The binder covers a target surface made of an arginine-rich helix, the strands beside it and nearby loops. The target is an HPF/RaiA family ribosome-associated protein from Geothrix, and the binder is a helical minibinder of 94 residues. All structures and binding effects here are computed, and none is measured.

Target sequence: MRIEVRSSGFTTSEALRAHLERRLGSAIARRADGILRLVVRMRDENGPRGGLDKRCRIEFELRGGPRQVVEAVAGDFYAAVDAASRRLGRAVDRALDRPLG

Starting binder: SAREERDRAEAEADIAELREYLRAARAEGRSPYALRRMSEKLDEAEAYLERERYDEAFDILDFIVGLYIAFFMDGSGDDPEEFEALYRELEAEQ

Predicted complex (target, then binder):
């Protein structure tokens, strides 16, 4: 499985990247063999007053499947990563919990 | 079961998060029309959660997230015709 992480609108930190890696690992640990690629994009939209302007988008590709996307927004990147990773794990589980052929 | 406990916890977290998103958008004076329509869908997801219909709840919650991003982040955030067009487009994808 290949993982790529991109950031825009801010300078990422070692702590944030470590958090992302932990959350991704936890979200897909049981299903990693079914996933070919993850591309994570984190973006600070720099909205007025710093509202819900931190965005985390995860594009993923399953074996034999099309590319799919999950996203989240929040007021801070840790929350955005948590929500996007949760949605990733659910999307992967639902796709792979169908009868294995 | 462990799967049902995980699904319930995740759905509760998603609902709480989305209610905060809607409260923040409302406080900023964003489209009352869009916020009402999204609140109605969130109530539907919560009703499914109360009935332990987790897949149906997640389908709605994922729909709301996509709609929020498309309208408030990538779109105008205030045009009812744009909101309805996005709503119909995302609904047809389900």

In the starting model, binder helix 1 sets E10, D14 and E17 against the target's R86, R87 and R90, while Y21 lies on target L52 and V73. Binder helix 3 pairs D59 with target R94, D62 with target R90 and D74 with target R55, and gathers Y68, I69 and M73 around target V73. Every swap is in the binder, and each variant is built on and compared with the current lead, initially this starting design.

I'd call D14G a loser for predicted binding. The aspartate forms salt bridges with target R86, R87 and R90, while glycine holds no steady contact. The pose shifts, and binder Y21 slides from target V73 to A74 and G75. Losing a carboxylate among three arginines is the likely cost, though glycine may also loosen helix 1.

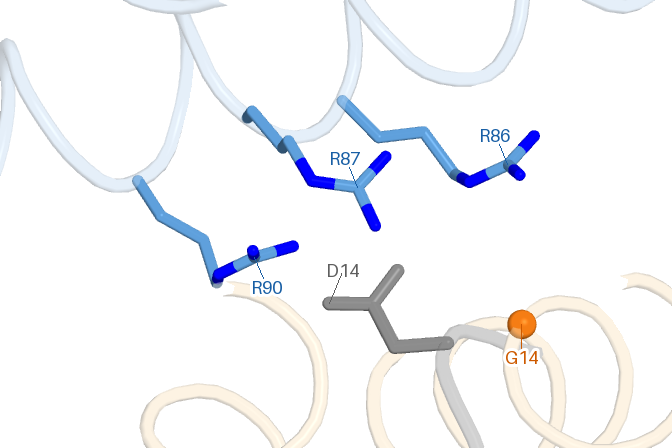
D14G beside target R86, R87 and R90, with the old side chain in gray, the new one in orange and target residues in blue. The close-ups each come from a single predicted structure, whose polar contacts are dashed; the discussion ignores those that don't recur across predictions.

Summary for Y21F: a predicted setback. Tyrosine rests against target L52 and V73 and hydrogen-bonds to the V73 backbone. Phenylalanine keeps only the L52 contact, and binder E17 loses its bridge to target R87. The two side chains differ by a hydroxyl, which probably anchors the ring against the target strand.

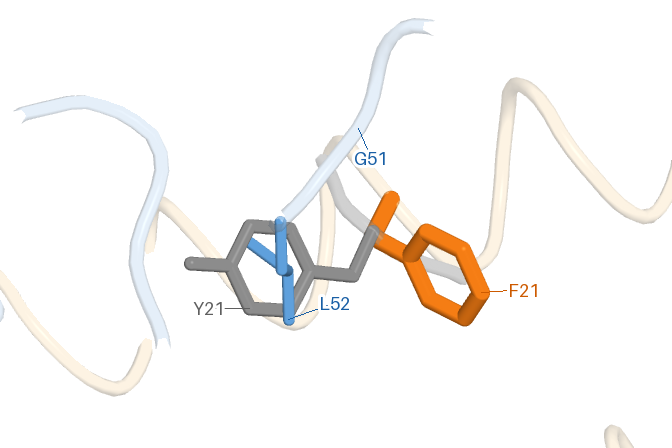
Y21F near target G51 and L52, with the old binder laid onto the new pose.

E17W with D74E appears to impair modelled binding severely. Tryptophan gives up the salt bridges to target R86 and R87 and leans on target G75. The pose moves, separating binder D14 from target R90 and binder Y21 from target V73. Binder E74 still pairs with target R55, so I suspect the tryptophan, although this variant cannot separate the swaps.

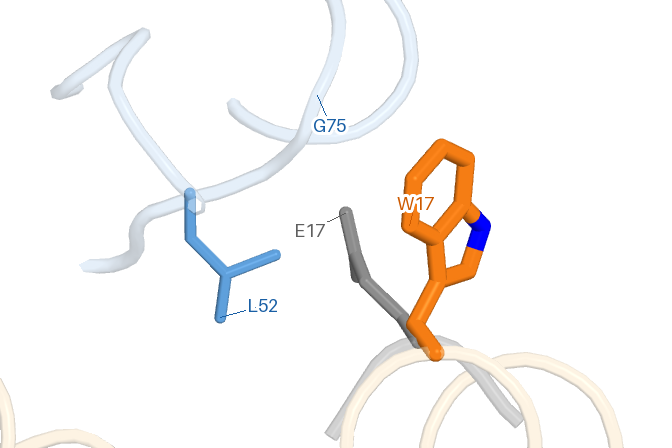
E17W near target L52 and G75, with the old binder overlaid on the new pose.

Introduced together, A24V and D74E are a neutral change for predicted binding. Valine touches target L52 as alanine does, and glutamate preserves the bridge to target R55. Elsewhere, binder D55 gains a bridge to target R94, while binder V65 leaves target R87. Both swaps conserve the local chemistry, which may be why the pair is tolerated. Neither is carried forward.

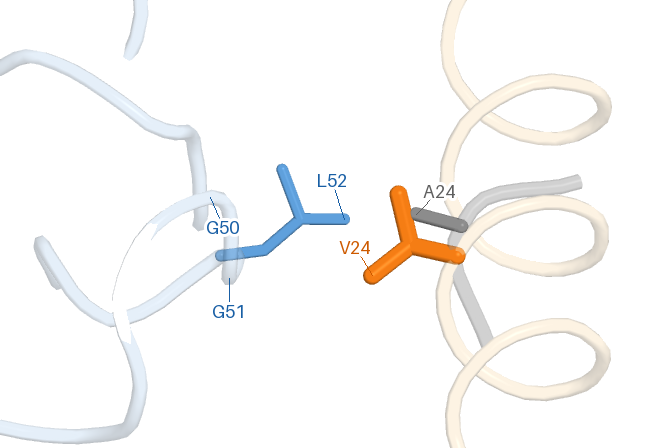
A24V beside target G50, G51 and L52.

I'd call D62S a heavy loser for computed binding. The helix 3 aspartate pairs with target R90, whereas the shorter, uncharged serine finds no lasting partner. Binder Y68 also takes up a contact with target L52 as binder A24 loses one. A hydroxyl seems a poor substitute for a negative charge beside this basic helix.

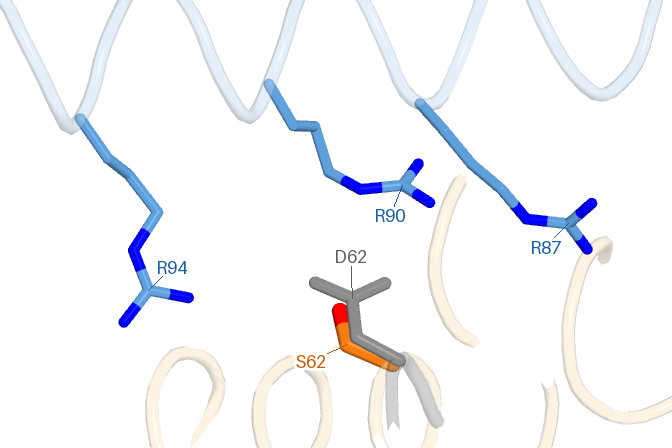
D62S with target R87, R90 and R94.

Summary for E10D with E17R: a setback in the model. The shorter acid at position 10 switches its salt bridge from target R90 to R86. At position 17, bridges to target R86 and R87 give way to a positive charge close to R86. Repulsion is a plausible cause, but the shortened acid may contribute.

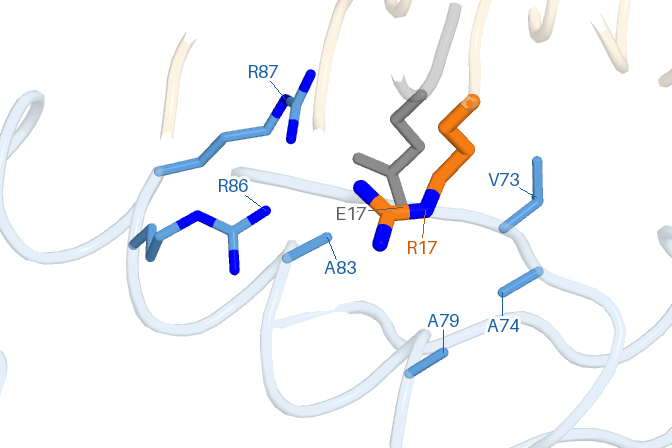
E17R among target residues including A83, R86 and R87.

F58Y with Y68D appears to impair predicted binding greatly. In the current lead, these helix 3 rings lie against target R90 and V73, respectively. The variant cannot be placed on the target with confidence, so I have no new contacts to read and cannot divide the blame from this pair alone.

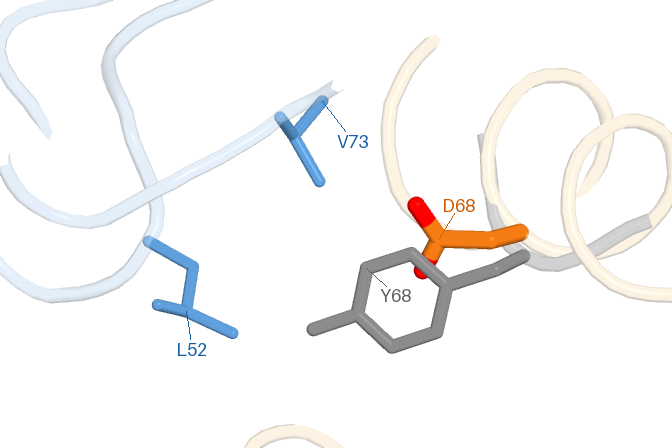
Y68D near target L52 and V73, with the variant laid onto the earlier design's pose.

Introduced by itself, Y68D is a large setback for predicted binding. Again no reliable pose emerges, so this swap is enough to do the damage without F58Y. It replaces a ring that covers target V73 with a small charged group, which is probably costly to strip of water beside a hydrophobic side chain.

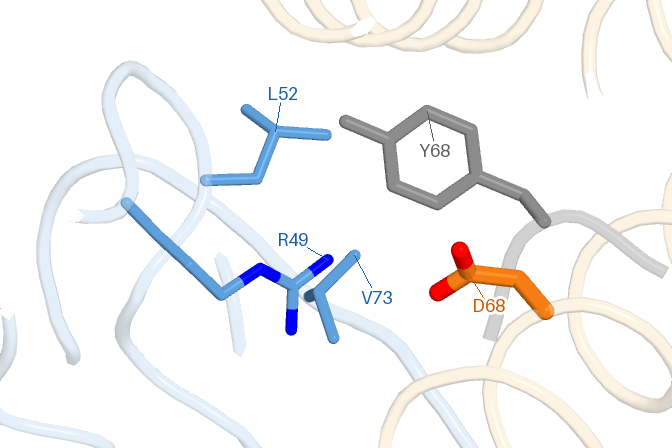
Y68D with target R49, L52 and V73.

I'd call D14G with E17L a major loser for modelled binding. Neither new residue keeps a steady hold on the target, so the bridges from these positions to target R86, R87 and R90 disappear. Binder D62 picks up target R87 without rescuing the design. The drop is larger than for D14G alone, suggesting that the glutamate makes its own contribution.

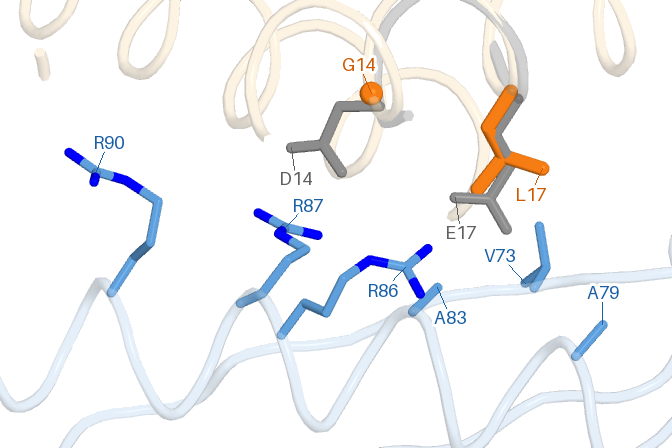
E17L and D14G facing target residues including R86, R87 and R90.

Summary for D62M with Y68R: a large predicted setback. The pair removes the acid that meets target R90 and replaces the ring on target V73 with a positive charge, near an already basic surface. Either could hurt, and the modelled pose is too uncertain to show what the new side chains do.

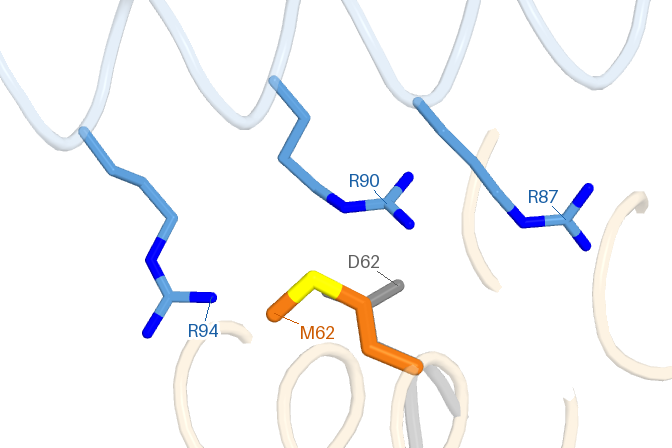
D62M near target R87, R90 and R94, with the variant placed on the earlier design's pose.

E28K appears to have essentially no effect on computed binding. This helix 1 glutamate only grazes target G51, and the lysine only grazes target N46. The position is probably too peripheral in this pose for a charge reversal to matter. The current lead keeps E28.

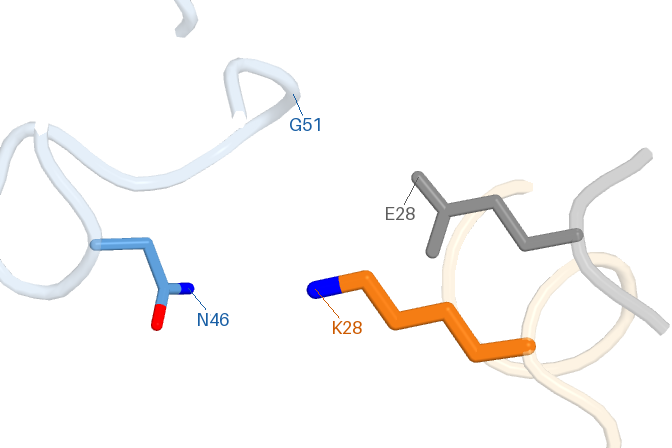
E28K near target N46 and G51.

Introduced into this binder, D74S is a severe setback for predicted binding. The salt bridge to target R55 goes, and serine makes no stable contact in its place. Binder V65 and Y68 also come away from target R87 and V73, respectively. Since glutamate keeps the bridge, I infer that a negative charge here helps fasten helix 3.

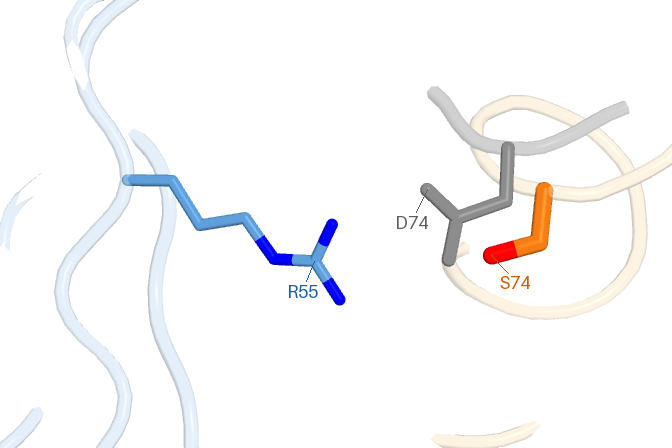
D74S beside target R55.

I'd call R3A with F58L a loser for expected binding. Alanine drops the salt bridge from the start of helix 1 to target D97. Leucine still meets target R90, but lacks the aromatic face that can suit an arginine. Either loss could account for the result.

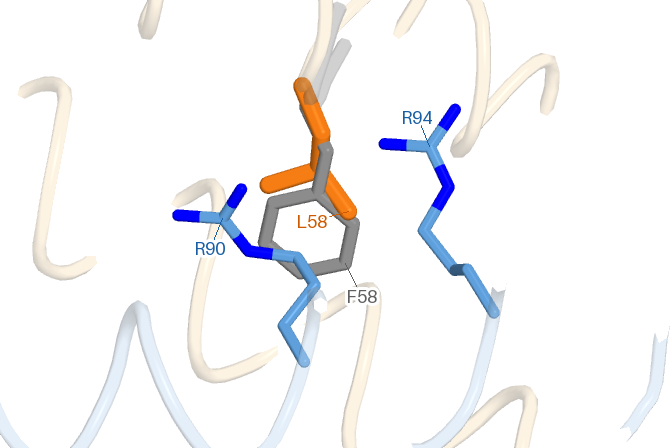
F58L with target R90 and R94.

Summary for Y68W: a large setback in the prediction. The bigger ring sits on target L52 instead of V73. Binder A24 loses its own contact with L52, binder E17 parts from target R87, and binder R3 comes near the like-charged target R30. Aromatic character alone seems insufficient here, and size and shape probably matter too.

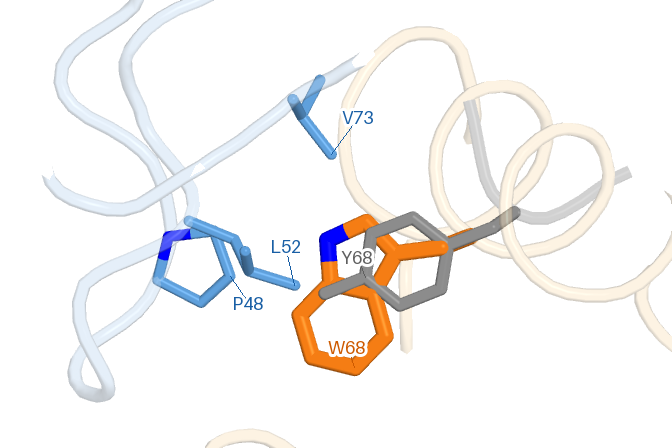
Y68W with target P48, L52 and V73.

D62Y with D74W appears to impair computed binding sharply. Bulky aromatics replace the acids that pair with target R90 and R55, and no trustworthy pose results. This fits the serine swaps at both positions, though I cannot separate lost charge from added bulk. The starting design is still the current lead.

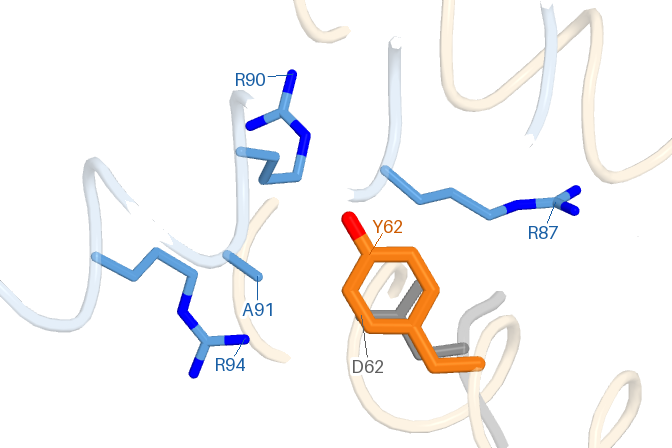
D62Y with target R87, R90, A91 and R94.

Introduced together, A13G and E17A are a setback for modelled binding. Position 13 loses a faint contact with target R86, and position 17 loses its bridges to target R86 and R87. The pose shifts, and binder A24 leaves target L52. Lost charge is a likely cause, and glycine may weaken the helix as well.

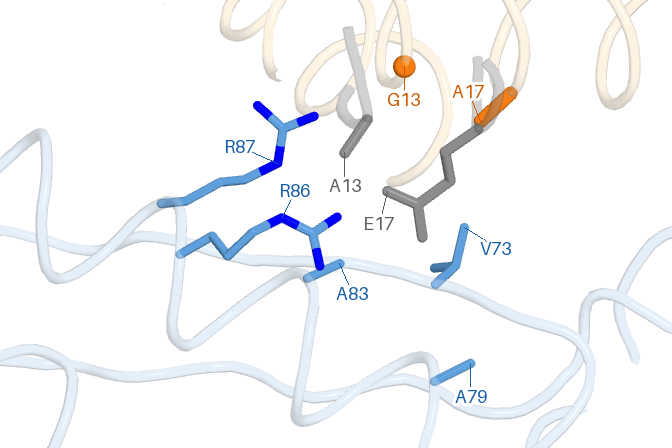
E17A and A13G near target residues including A83, R86 and R87.

I'd call E50A a winner for predicted binding, and it becomes the current lead. Position 50 is on helix 2, where neither residue makes steady contact with the target. Elsewhere, binder A24 gains target G50, and binder E28 settles against target R49 and hydrogen-bonds to its backbone, while binder Y68 loses target V73. No direct contact explains the gain. Alanine's preference for helices might help indirectly.

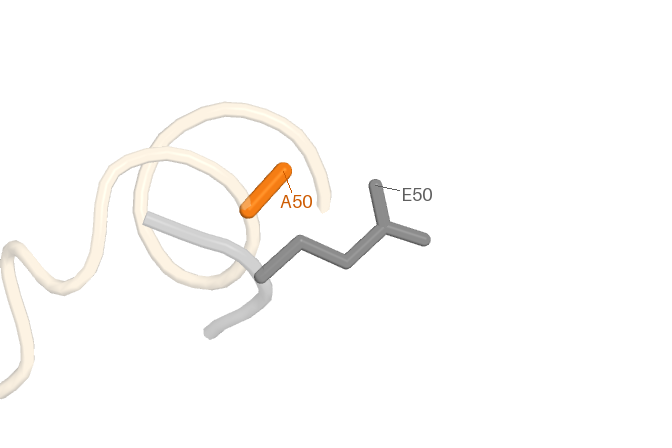
E50A, with no target residue close enough to be drawn.

Summary for R3K with D59P, added to E50A: a predicted improvement, and both swaps are kept. In the E50A lead, binder R3 no longer has a steady partner, whereas lysine rests on target L100. Proline gives up the bridge from position 59 to target R94. Meanwhile, binder D62 gains a bridge to target R87, binder Y68 returns to target V73, and binder I69 adds target A72. Proline usually strains a helix and might reseat helix 3 here, but neither swap is tested alone.

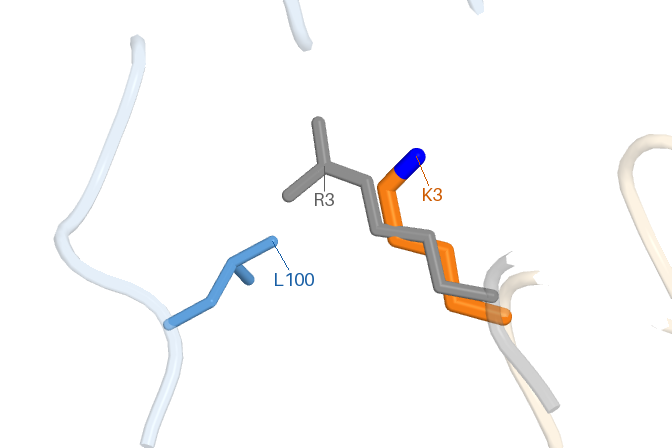
R3K beside target L100.

The best design overall carries R3K, E50A and D59P. Its modelled interface is confident, and it is predicted to bind far better than the start.

Final binder: SAKEERDRAEAEADIAELREYLRAARAEGRSPYALRRMSEKLDEAEAYLARERYDEAFPILDFIVGLYIAFFMDGSGDDPEEFEALYRELEAEQ

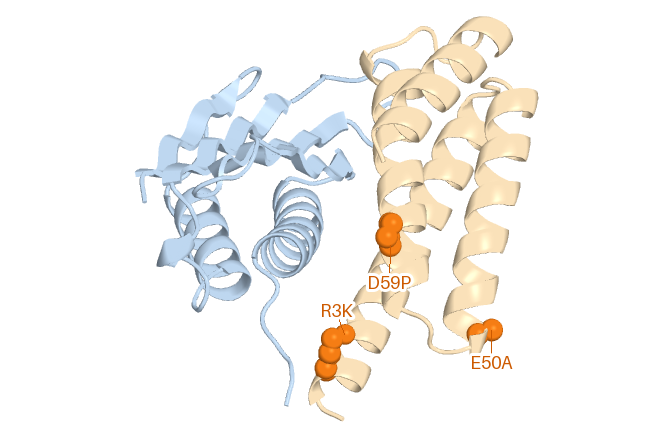
The whole final complex, with the target in pale blue, the binder in pale orange and side chains that differ from the start as orange spheres.

The predictions favor a binder that meets this target's arginines with well-placed acids. Binder E10, D14 and E17 face the target's R86, R87 and R90, binder D62 ends up bridging target R87, R90 and R94, and binder D74 holds target R55. Single swaps support the acids at 14, 62 and 74, with glutamate apparently acceptable at 74. The evidence for 10 and 17 comes only from paired swaps, although every variant that replaces E17 fares worse.

At the target's hydrophobic patch of L52 and V73, the predictions favor tyrosine at binder position 21, for its ring and its hydrogen bond to the backbone, and tyrosine at 68, with nonpolar I69 and M73 alongside. They disfavor neutralizing the central acids, bringing a positive charge next to target R86, removing the hydroxyl of binder Y21, or putting a charged or larger side chain at 68. The computed gains come from changes outside this core, with its acids and both tyrosines left in place.